User: The target is a bacteriocin immunity protein from Aeromonas: MDKNKLRGDAKRLIENHLLGIDPDAESFIDILSDDQRSIPIRAIFKHIDTFSKKPFSSDERALVDELMYLYG

The starting nanobody, numbered sequentially along its chain, is: QVQLQESGGGLVQAGGSLRLSCAASGNTSSIGEMGWYRQAPGKEREFVASIIGPDYTNYADSVKGRFTISRDNAKNTVYLQMNSLKPEDTAVYYCAVRLRRVSRSSPLQEYWGQGTQVTVSS

Backbone model:
Amino acid sequence: MDKNKLRGDAKRLIENHLLGIDPDAESFIDILSDDQRSIPIRAIFKHIDTFSKKPFSSDERALVDELMYLYG
Amino acid sequence: QVQLQESGGGLVQAGGSLRLSCAASGNTSSIGEMGWYRQAPGKEREFVASIIGPDYTNYADSVKGRFTISRDNAKNTVYLQMNSLKPEDTAVYYCAVRLRRVSRSSPLQEYWGQGTQVTVSS
Repeated sequence: MDKNKLRGDAKRLIENHLLGIDPDAESFIDILSDDQRSIPIRAIFKHIDTFSKKPFSSDERALVDELMYLYG
Repeated sequence: QVQLQESGGGLVQAGGSLRLSCAASGNTSSIGEMGWYRQAPGKEREFVASIIGPDYTNYADSVKGRFTISRDNAKNTVYLQMNSLKPEDTAVYYCAVRLRRVSRSSPLQEYWGQGTQVTVSS
């Protein structure tokens, strides 16, 4: 499991669902850019549930499930 | 600009508890993340805990389950409740804030307190 790949995937998830909508979206991107910080998947998922206007794709659902298993 | 004032540090026996406070003043409407870092002698500064918005919290693995971060938005104050303290928690604890930014092209604005000493004796 490549942590850098998972961080990049998490950034894309935020970009797809939160940019321009959630005032905290860039804060999550900044956390993900710091490899000393854990991936805050529970917070990211809560924000997507609160702000996003679209459902997850099947690939995004699989990613969220994996991130929740590893970091949740 | 944001000014940070930490308090609550001190000497405590192993297994004890302390509560740190950090009050933010100045231009606080743009604060995004508030958090705590620590630095023990001879070590690099390390992340401890942070809070984004009203209640989204993150913790370093070494403190998870023992430390709780919270904030009082009316007072622009963040707290770190430290329970089950160990000698390894001995460090200077720093409060830090990062401002929200609307795009990654804007510079990241980050402010730090002066630190408060926590000493845990065995």

How does it sit on the target?

Model: All structures and binding effects here come from computation, not measurement. In CDR1, binder E33 forms a salt bridge with target R37 and touches target I31. The binder's Y37, F47 and S50 also surround that arginine, with the like-charged R98 nearby.

In CDR2, I52 rests against the target's helical D24, F28 and I31, and Y56 against its A43, K46 and H47. CDR3 supplies salt bridges: R100 to target D24, R101 to target D30, and R104 to target E15 and E26. Each mutant is compared with its parent, the best design so far.

User: What do E33→D and S106→Q do together?

Model: The mutant is predicted to bind more weakly and is set aside. It has no reliable modelled placement. The shorter aspartate may struggle to reach target R37, whereas S106 has no steady contact to lose, but neither replacement is isolated.

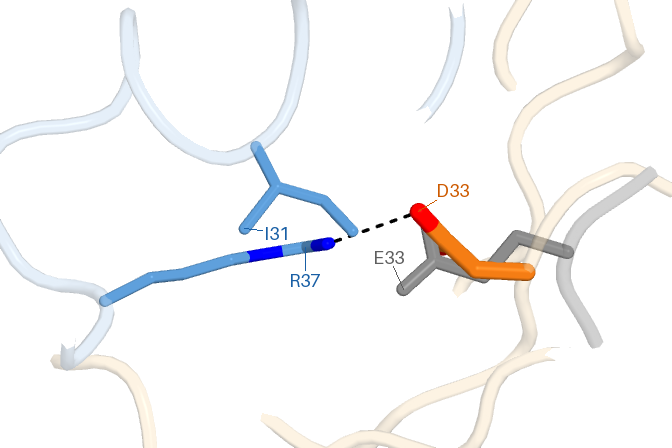
E33→D is shown near target I31 and R37, with the old side chain gray, the new one orange and target residues blue. Throughout, dashed lines are the polar contacts of just the one model drawn; a bond that most other predictions lack is treated as absent in the text.

User: What about I52→L with Y56→T?

Model: Predicted affinity increases, and this becomes the parent. L52 keeps the isoleucine's partners and adds target S27. The smaller T56 trades target K46 and H47 for F28 and P40, keeping A43. Nearby, binder D55 gains a salt bridge to target K46, and binder N58 engages target R37 and S38. CDR2 seems to settle in better, though the credit belongs to the pair.

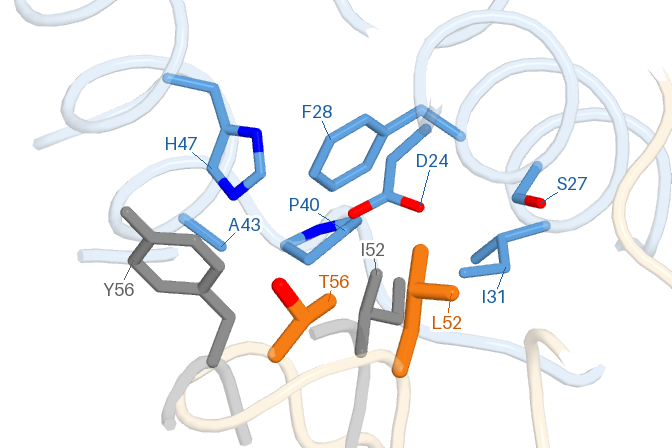
I52→L and Y56→T appear with target D24, S27, F28, I31, P40, A43 and H47.

User: And R100→H?

Model: It is expected to hurt, so R100 stays. Arginine lies against target P23 and pairs with D24, while the shorter, mostly neutral histidine only grazes them. Binder L52 also loses target I31. Reach and charge probably both matter.

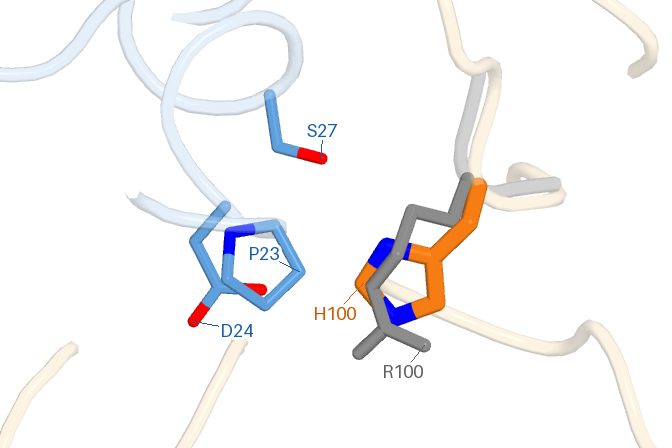
R100→H is shown beside target P23, D24 and S27.

User: How does S103→Y fare?

Model: This CDR3 replacement is computed to be unfavorable and is dropped. Serine just brushes target E26, and tyrosine finds no lasting partner. The contacts offer little explanation for the loss.

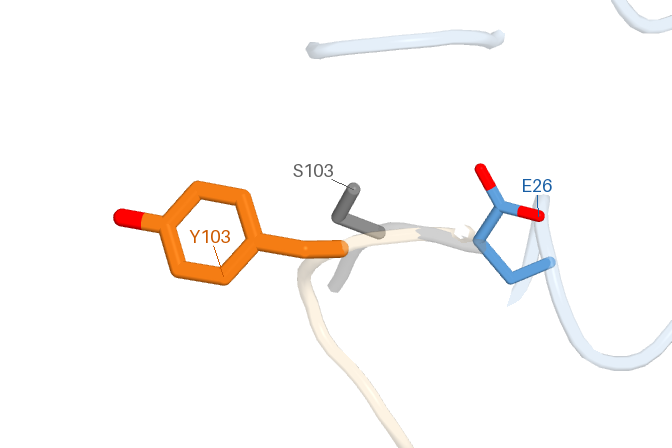
S103→Y appears near target E26.

User: What if R100→K accompanies S103→Y?

Model: Predicted affinity decreases, and the parent stands. Lysine keeps the positive charge but loses the packing against target P23 and the salt bridge to D24, while Y103 only skims target E26. Since S103→Y is unfavorable alone, the lysine's share is uncertain.

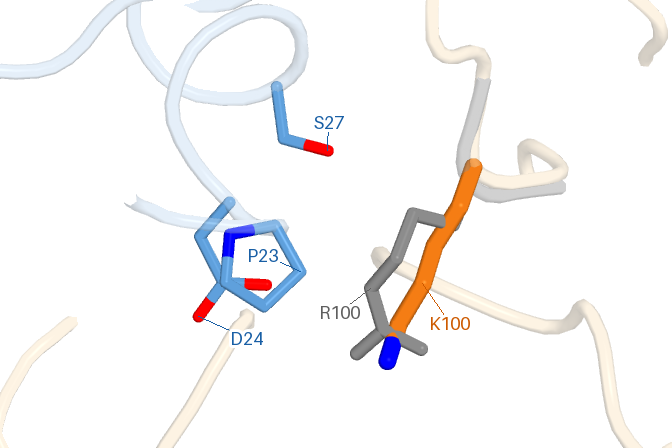
R100→K is drawn with target P23, D24 and S27.

User: What does L52→Q do?

Model: It is predicted to destabilize the complex greatly, so L52 stays. Leucine covers target D24, S27, F28 and I31, whereas the mutant cannot be placed with confidence. A polar amide probably suits this partly hydrophobic helix face poorly.

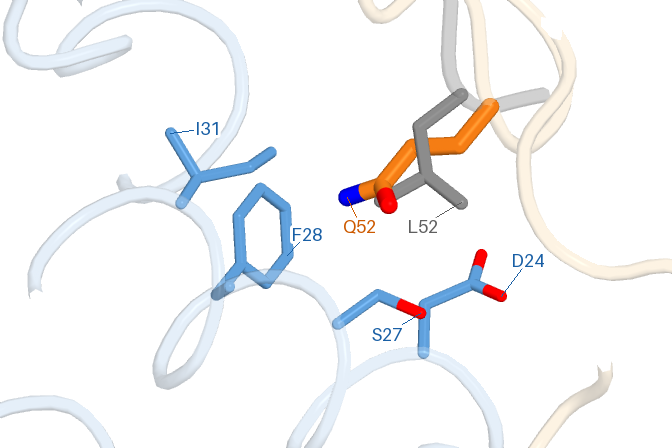
L52→Q is shown among target D24, S27, F28 and I31.

User: And R104→M, in CDR3?

Model: This mutant is predicted to bind more tightly and becomes the parent. Methionine gives up the salt bridges to target E15 and E26 but still lies against E26 and I29, and binder L108 gains contact with target D30. Those bridges may contribute little once the cost of taking charges out of water is paid.

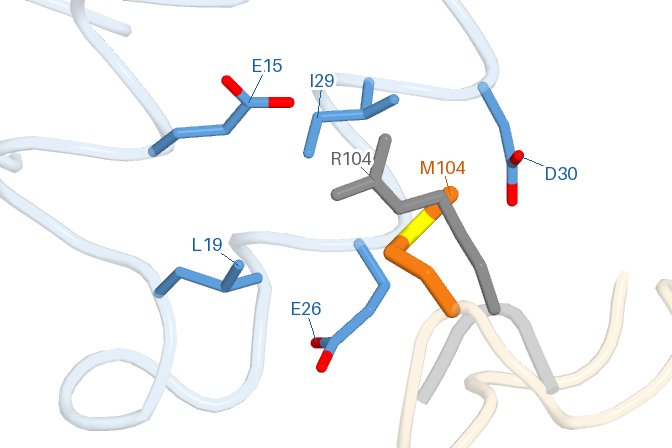
R104→M appears with target E15, L19, E26, I29 and D30.

User: What happens with P54→R?

Model: Predicted affinity is essentially unchanged, and P54 is retained. Neither side chain at this CDR2 position makes a steady target contact, which probably explains the indifference.

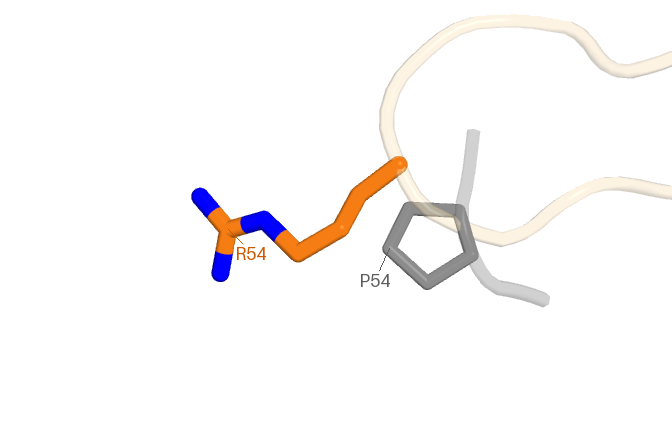
P54→R is shown with no target residue close enough to draw.

User: How about N58→L?

Model: It is predicted to stabilize the complex greatly and is carried forward. Asparagine touches target R37 and S38 and hydrogen-bonds to the S38 backbone, whereas leucine rests on P40 in the same target loop. Binder T56 gains a hydrogen bond to target H47, and binder R98 a salt bridge to target D34. In exchange, binder F47 loses target Q36, and binder D55 its bridge to target K46. A nonpolar contact with the proline ring may favor a better overall seating.

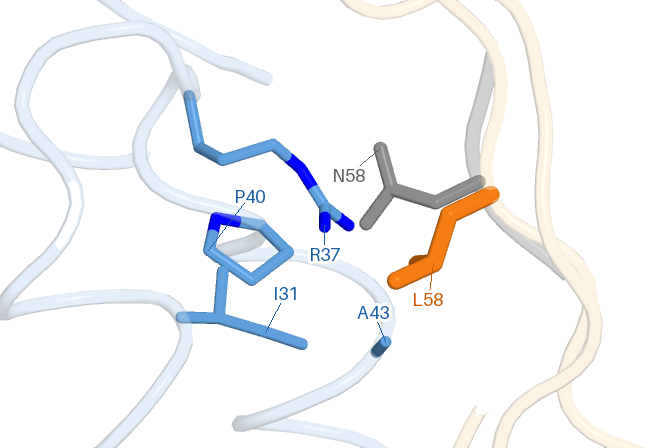
N58→L is shown with target I31, R37, P40 and A43, the old binder laid onto the new pose.

User: What does R101→Y do?

Model: Predicted affinity decreases sharply, so R101 stays. Tyrosine still touches target D30 but cannot form arginine's salt bridge, and binder M104 loses target E26. This charge pair appears to matter much more than those at position 104.

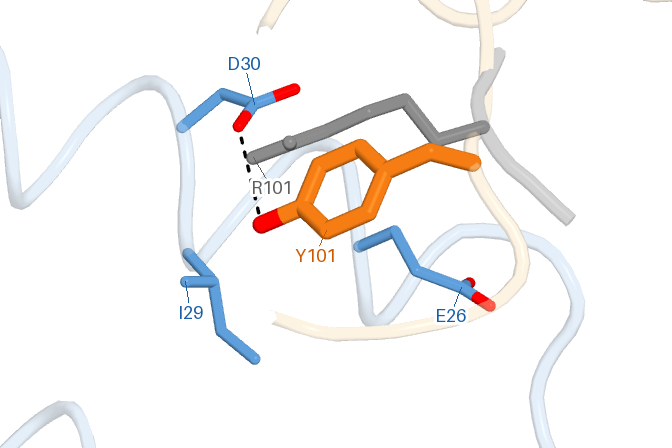
R101→Y appears beside target E26, I29 and D30.

User: What about restoring starting residues with T56→Y and L58→N?

Model: The mutant is predicted to bind far more weakly and is discarded. Y56 spreads over target F28, I31, P40 and A43 in place of threonine's hydrogen bond to H47, and N58 swaps target P40 for a hydrogen bond to S38. Binder D55 gains target K46 and H47, but binder R98 loses its bridge to target D34. The result fits the earlier preference for L58, although these replacements act together.

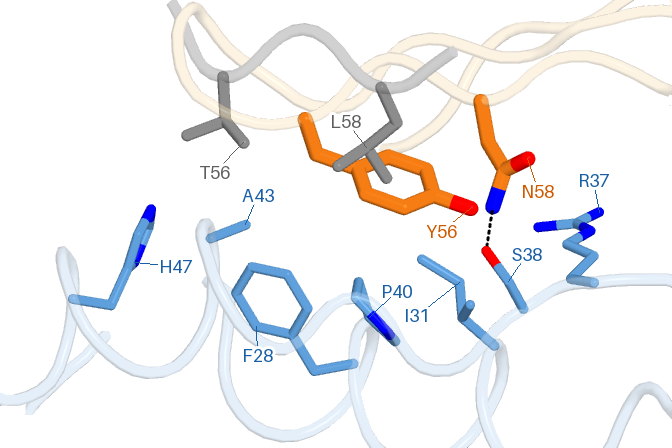
T56→Y and L58→N are drawn with target F28, I31, R37, S38, P40, A43 and H47.

User: And L52→Q on the current parent?

Model: It is computed to be strongly unfavorable here too, and leucine stays. Glutamine hydrogen-bonds to target S27 but loses the packing against D24, S27 and F28. The links from binder T56 to target H47 and binder R98 to target D34 also disappear. The new polar bond apparently cannot replace a snug nonpolar fit.

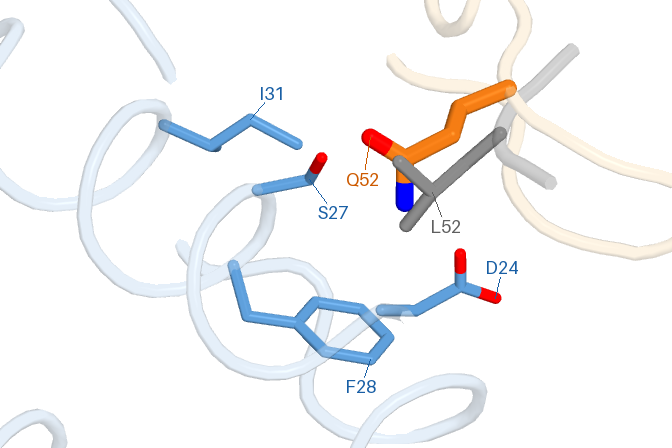
L52→Q appears with target D24, S27, F28 and I31.

User: What comes of M104→G?

Model: Predicted binding stays about the same, so the parent keeps M104. The packing against target E26 and I29 goes, but the glycine backbone hydrogen-bonds to E26, and binder R101 gains a salt bridge to it. These gains may offset the missing side chain.

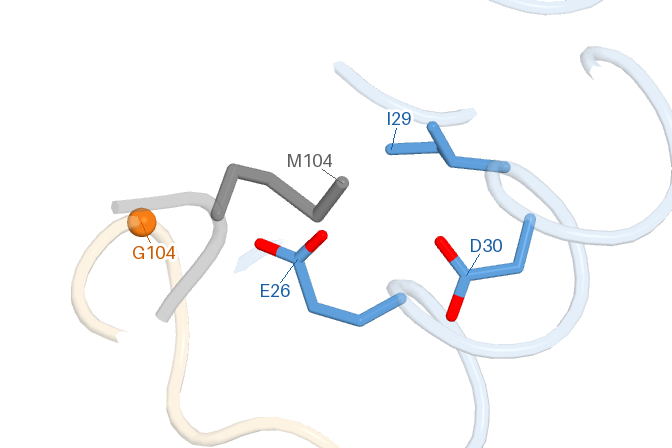
M104→G is shown near target E26, I29 and D30.

User: How does E33→K fare?

Model: It is expected to hurt badly and is dropped. Glutamate touches target I31 and pairs with R37, while the mutant has no dependable modelled pose. Repulsion is a likely cause, since lysine would add positive charge beside target R37, with binder R98 already close.

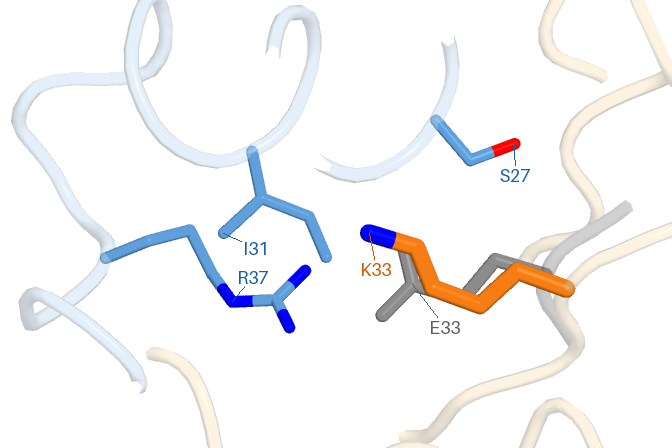
E33→K is shown with target S27, I31 and R37, the mutant laid onto the parent's pose.

User: What about L52→F with M104→L?

Model: Together they are predicted to destabilize the complex greatly, and neither is kept. Both positions retain their partners, with F52 adding target I31 and L104 adding target L19, so the contacts do not explain the loss. The ring might crowd the helix, but neither replacement is tested alone.

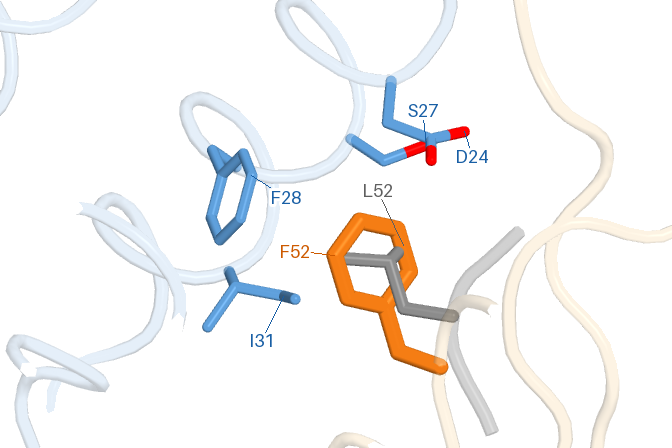
L52→F appears among target D24, S27, F28 and I31.

User: And G53→P with L58→D?

Model: Predicted affinity decreases steeply, leaving the parent in place. Position 53 only grazes target D24 either way. D58 leaves target P40 for a salt bridge to R37 and hydrogen bonds to S38, and binder F47 and S50 gain bonds to that loop. However, binder Y37, T56 and R98 lose their polar links to target R37, H47 and D34, respectively. Aspartate may undo the seating that leucine favors, or proline may strain CDR2.

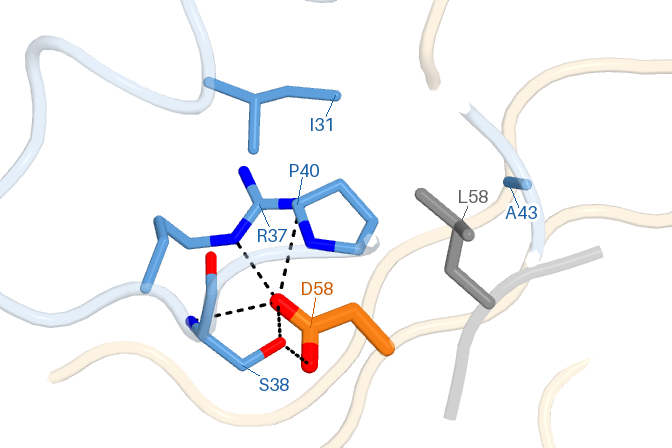
L58→D is drawn with target I31, R37, S38, P40 and A43.

User: Which design comes out best overall?

Model: The one carrying I52→L, Y56→T, N58→L and R104→M. It is predicted to bind far more tightly than the start, with a confidently modelled interface.

Its sequence is: QVQLQESGGGLVQAGGSLRLSCAASGNTSSIGEMGWYRQAPGKEREFVASILGPDTTLYADSVKGRFTISRDNAKNTVYLQMNSLKPEDTAVYYCAVRLRRVSMSSPLQEYWGQGTQVTVSS

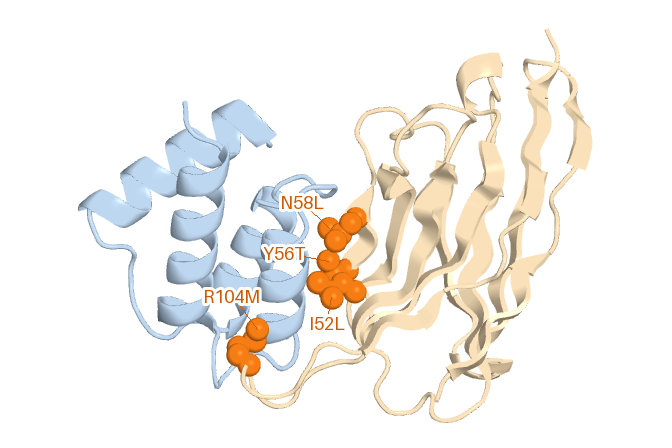
The whole final complex shows the target in pale blue, the binder in pale orange and side chains that differ from the start as orange spheres.

User: What does this target want from a binder?

Model: The predictions favor specific charge pairs alongside compact nonpolar contacts. Target R37 suits glutamate at binder position 33, with the framework aromatics Y37 and F47 around it. Target D30 and D34 pair with binder R101 and R98. Arginine is also preferred at 100, although it is not among the final model's main contacts.

In CDR2, they favor leucine at 52 against the target helix around F28, and leucine at 58 against target P40. Threonine at 56 hydrogen-bonds to target H47, though its separate contribution is unknown. Position 104 needs no positive charge, with methionine and glycine faring similarly, and 54 tolerates arginine.

The predictions argue against lysine at 33, glutamine at 52, polar residues at 58, histidine at 100, and tyrosine at 101 or 103. An added contact is worth judging by what the rest of the interface gains or loses with it.